Researcher: The target is an SRPBCC family protein from Nocardioidaceae, or possibly one domain of it.

Target sequence: MNRTVIEASIEIDAPPNEVWDVVSDLKRMGEWSPQCRKMIILGREVKKGTRTLNINRAGKLHWPTTAKVTEFEPNKKLAFRIVENRTIWTYELEPTATGTKLTESRKAPNGVSRPSNFATERGMGGIDKFEASLERGIKKTLARIKSEVETD

Starting minibinder: MSEKLKKEREILLEKFQELYDRIEDRLEKSLDGDEAFQLVGAKGVAGAIMEELEDDDEDEEDLEENLEFYAFLADILSKKNFEEAIEEIFERFN

Modeller: All structures and outcomes here are computed predictions, with nothing measured.

Researcher: The first step pairs V45I in helix 2 with Y70E in helix 3. What happens?

Modeller: Predicted binding is weaker. Ile45 keeps valine's contacts with the target's Leu53 and Pro64, but loses Thr66 and a backbone hydrogen bond to Glu84. The binder's Tyr70 only grazes target Leu42, and glutamate lets go. Either change could be responsible. The starting design remains the template, our best so far.

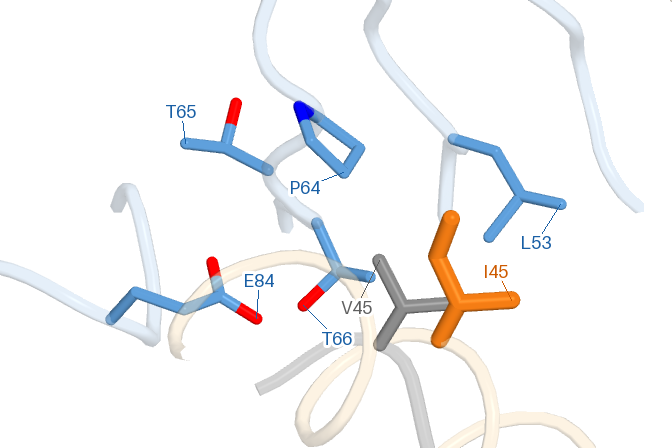
V45I near target Leu53, Pro64, Thr66 and Glu84, with the old side chain gray, the new one orange and target residues blue. In every panel, a dashed line is a polar contact in that particular model; the text follows the consensus of the predictions, so the two can differ.

Researcher: What about D34L and V45H, both in helix 2?

Modeller: Predicted affinity is about the same, so neither is kept. Leu34 loosens aspartate's contact with target Leu61. In a shifted pose, His45 leaves the target's Leu53 and Pro64 to lie against Thr65, Thr66 and Glu84, hydrogen bonding to Thr66. Gains and losses may cancel.

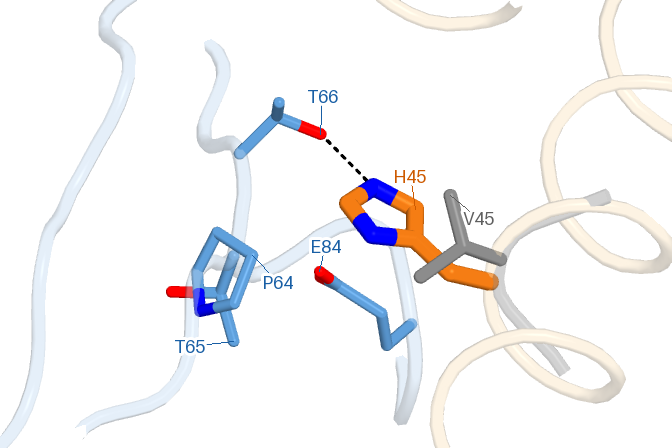
V45H near target Thr65, Thr66 and Glu84, with the old binder laid onto the new pose.

Researcher: And F37N, in the same helix?

Modeller: Predicted binding is far weaker, and the change is dropped. Phe37 rests against the target's Trp63, Ala119, Thr120, Met124 and Phe130, whereas with asparagine no reliable pose emerges. A small polar side chain probably cannot cover this largely hydrophobic patch.

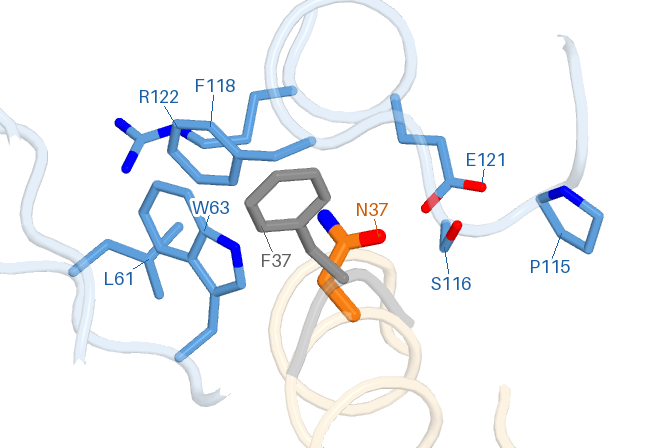
F37N with target Leu61, Trp63 and Phe118.

Researcher: What does A36D do next door?

Modeller: It leaves predicted affinity essentially unchanged. Asp36 keeps alanine's contact with target Ala119 and adds a salt bridge to Arg122. Exposed charge pairs often gain little over contact with water, which may apply here. Alanine stays.

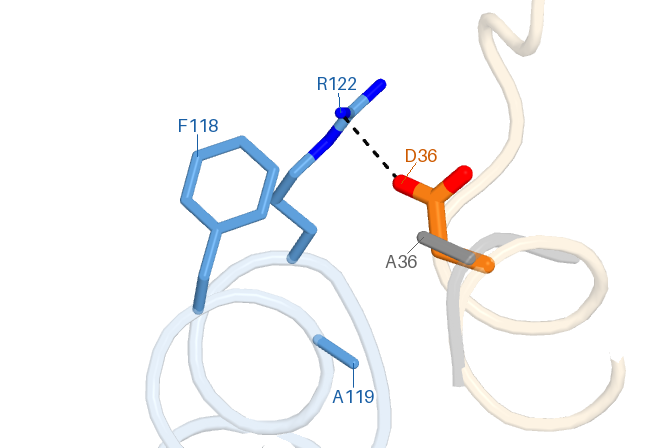
A36D beside target Ala119 and Arg122.

Researcher: How about G33P, near the start of helix 2?

Modeller: Predicted binding is stronger, and this becomes the template. Gly33 brushes the target's Ala119, Arg122 and Gly123, while proline makes no lasting contact. The pose shifts, bringing the binder's Val45 and Ala48 against target Glu84 and pairing binder Asp62 with target Arg51. Proline may act indirectly, by stiffening the start of the helix.

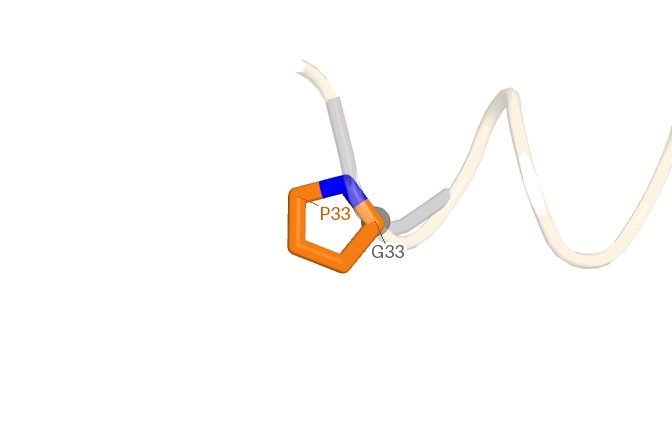
G33P, with the old binder laid onto the new pose.

Researcher: Next are F82Y and R92H in helix 4.

Modeller: Together they give much lower predicted affinity, and both are discarded. Phe82 lies against the target's His62, Trp63 and Pro64; tyrosine loses that hold as the pose moves. Position 92 has no stable contact either way. The added hydroxyl may suit that snug site poorly, but the pair doesn't isolate it.

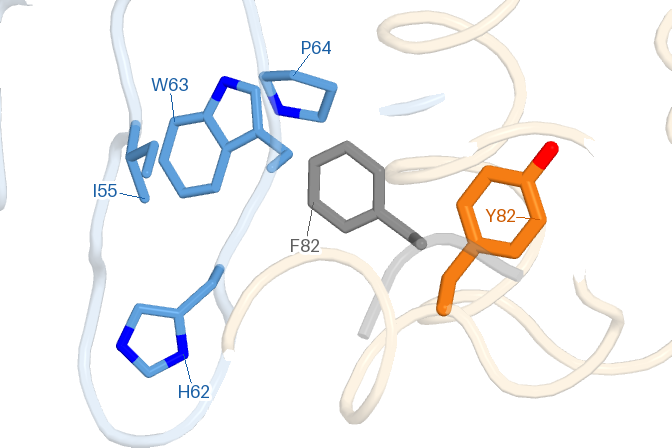
F82Y near target His62, Trp63 and Pro64.

Researcher: What about E83Q, also in helix 4?

Modeller: Predicted binding is far weaker, so the template stands. Neither side chain holds on to the target, yet the pose shifts and the binder's Val45 and Ala48 come away from target Glu84. The local contacts don't explain why.

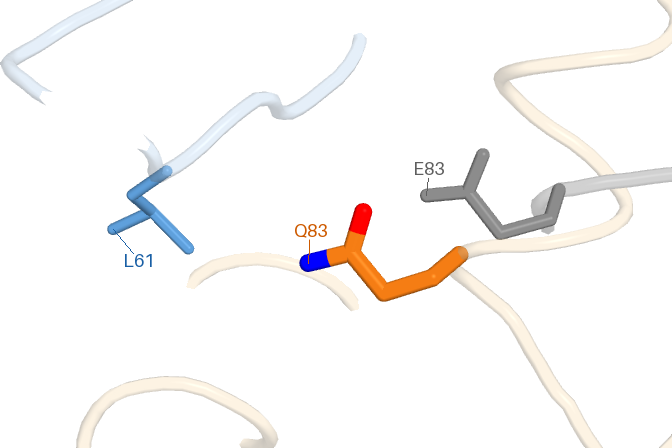
E83Q with target Leu61.

Researcher: Back in helix 2, how does F37V fare?

Modeller: Predicted affinity is lower. Valine retains phenylalanine's contacts with the target's Leu61, Trp63 and Ala119 and adds Met124, but the pose moves and the packing on target Glu84 goes. A smaller side chain may need the helix to sit differently to reach this patch. Phe37 stays.

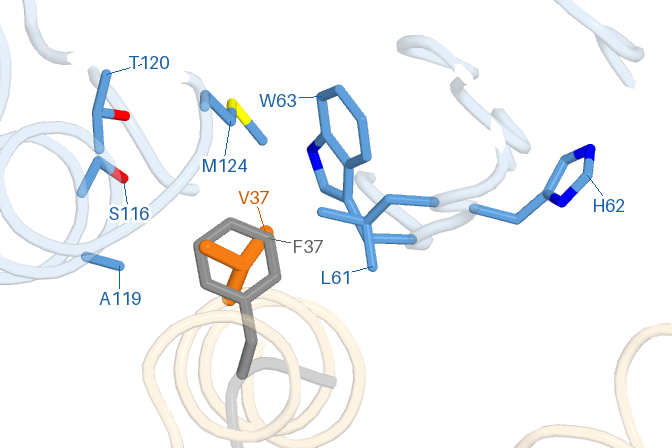
F37V among target Leu61, Trp63, Ala119 and Met124.

Researcher: And G41A, a turn further along?

Modeller: This gives stronger predicted binding and joins the template. Glycine hardly reaches target Pro64, while alanine's methyl group nestles against both Trp63 and Pro64. The binder's Gln38 also regains a hydrogen bond to the backbone of target His62. The methyl probably fills a small gap and steadies the helix.

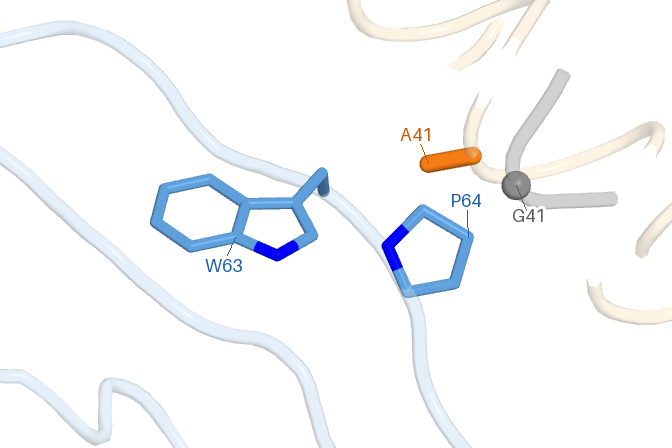
G41A beside target Trp63 and Pro64.

Researcher: What if L67I in helix 3 comes with E83Q?

Modeller: Predicted affinity holds level, and neither is adopted. Neither position engages the target before or after. The earlier penalty for E83Q doesn't recur, so it may depend on the surrounding sequence.

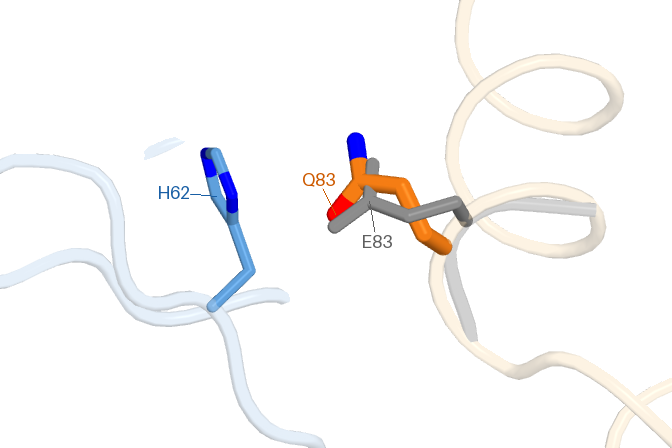
E83Q with target His62.

Researcher: Then E52D in helix 2 with F90I in helix 4?

Modeller: Predicted binding is much weaker, so both are dropped. Glu52 forms salt bridges with the target's Arg51 and Arg81, while the shorter aspartate reaches only Arg51. Phe90 lies along target Arg37 and Lys38; isoleucine trades Lys38 for Ile55. The pose shifts too, and this step cannot separate the two changes.

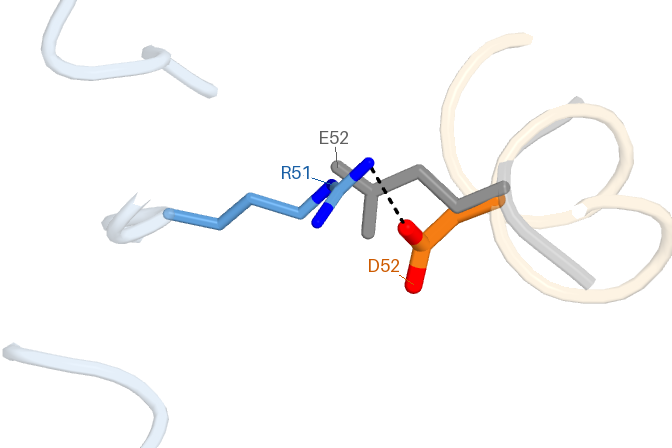
E52D near target Arg51, with the old binder laid onto the new pose.

Researcher: What does R92M do in helix 4?

Modeller: There is no real change in predicted affinity. Arginine only skims target Leu42 and methionine makes no lasting contact, so this position seems peripheral. The template keeps Arg92.

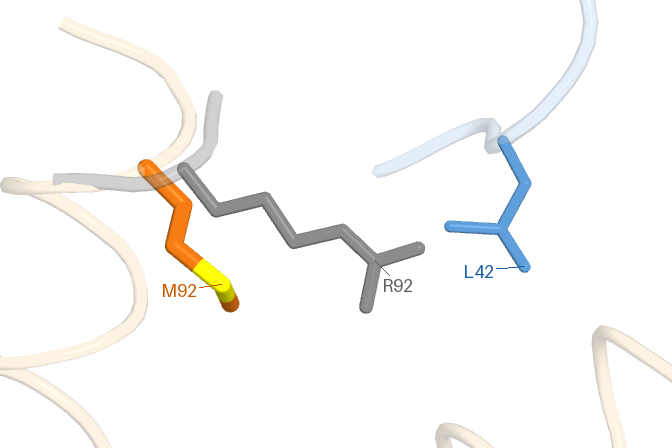
R92M near target Leu42.

Researcher: How about V40G and A48S, both in helix 2?

Modeller: Predicted affinity is higher, and the pair enters the template. Val40 makes only glancing contact with target Ala119, and glycine has none that lasts. Ser48 keeps alanine's contact with target Glu84 and adds a hydrogen bond to it. A hydroxyl suits that carboxylate, though the gain belongs to the pair.

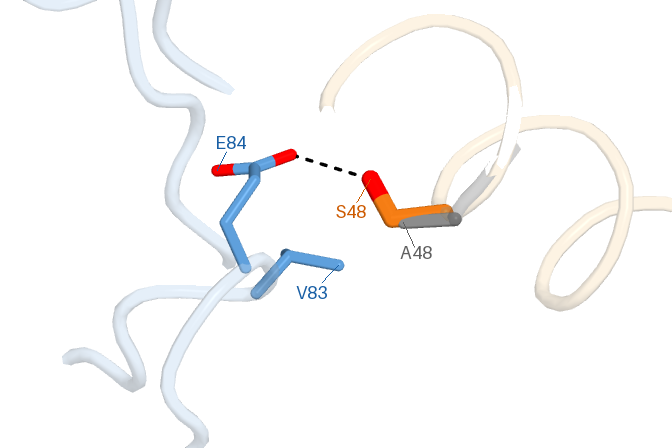
A48S beside target Val83 and Glu84.

Researcher: A turn onward, what about E52Y?

Modeller: Predicted binding is weaker. Glu52 touches the target's Arg51 and Val83 and forms salt bridges with Arg51 and Arg81. Tyrosine merely leans on Arg51, and the pose shifts. Losing the negative charge beside these arginines is a likely cause, so glutamate stays.

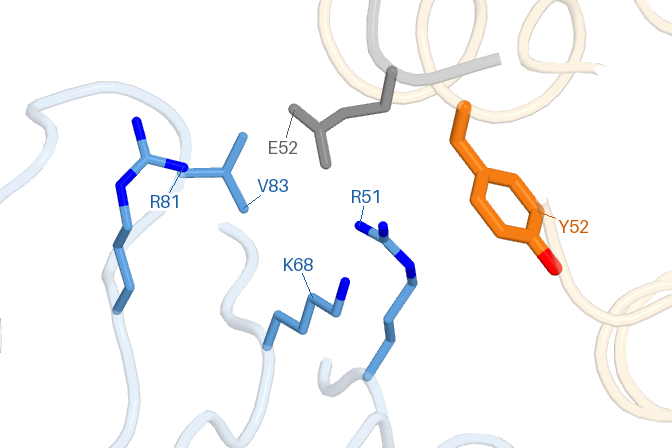
E52Y among target Arg51, Arg81 and Val83.

Researcher: And G44D in helix 2, together with E83Q?

Modeller: Predicted affinity is much as before, and the template is unchanged. Asp44, like glycine, only brushes target Glu84, and position 83 stays clear of the target. Elsewhere, the binder's Glu52 loses its bridge to target Arg81 while binder Val45 gains target Thr66, perhaps an even trade.

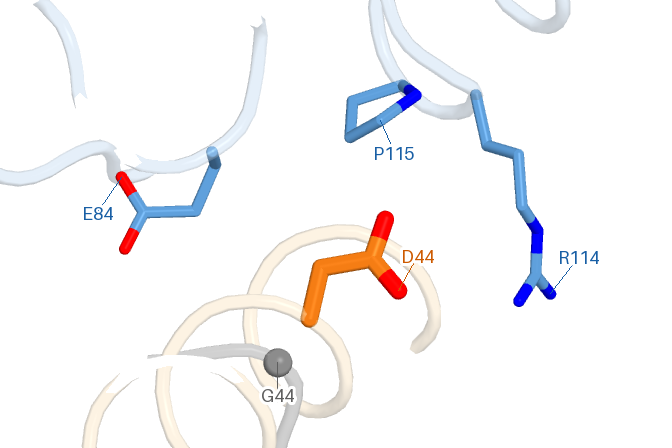
G44D near target Glu84, Arg114 and Pro115.

Researcher: What does E52D do alone?

Modeller: Predicted binding stays about level, so it isn't kept. Aspartate gives up the target's Arg81 and Val83 but preserves the salt bridge to Arg51. Compared with tyrosine, this suggests charge matters more than reach. It also casts suspicion on F90I in the earlier pair, although the template has since changed.

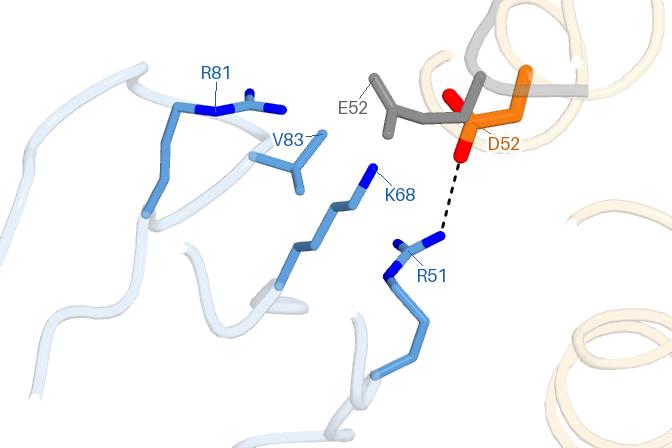
E52D among target Arg51, Arg81 and Val83.

Researcher: And A36R in helix 2?

Modeller: It makes little difference to predicted affinity and is left out. In this template, neither alanine nor arginine has a stable target contact there.

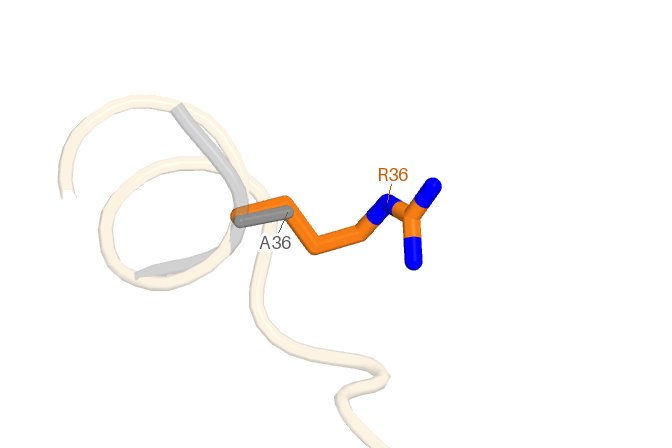
A36R on the binder.

Researcher: Which design is best overall?

Modeller: The one carrying G33P, V40G, G41A and A48S. Its predicted binding is far stronger than the starting design's, and its interface is modelled with confidence.

Final sequence: MSEKLKKEREILLEKFQELYDRIEDRLEKSLDPDEAFQLGAAKGVAGSIMEELEDDDEDEEDLEENLEFYAFLADILSKKNFEEAIEEIFERFN

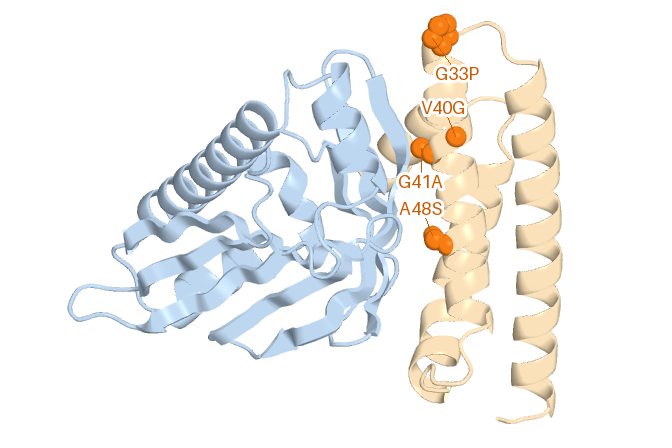
The whole final complex, with the target pale blue, the binder pale orange and side chains that differ from the start as orange spheres.

Researcher: So what does this target want from a binder?

Modeller: The predictions favor hydrophobic cover for the target's Leu61, Trp63 and Pro64: a large aromatic at binder position 37, a methyl at 41, valine at 45 and probably phenylalanine at 82. They also favor proline at 33, apparently for its backbone effect.

The target's strand residues Ile40, Leu53 and Ile55 are covered by the binder's Phe69, Phe72, Leu73, Ile76, Ile86, Ile89 and Phe93, though no step varies these. Binder Phe90 lies along target Arg37 and Lys38.

On the polar side, the predictions favor an acid at binder position 52 facing target Arg51, and Ser48 beside target Glu84, the latter only seen together with Gly40. The binder's Glu58, Asp62 and Glu65 pair with the target's Arg51, Lys68 and Lys47, respectively.

They argue against shrinking Phe37, especially to a polar residue, and against swapping the acid at 52 for an aromatic. Replacing Phe82 or Phe90 looks risky, on evidence from paired changes only, and an extra salt bridge at the edge, as from Asp36, brings no predicted gain.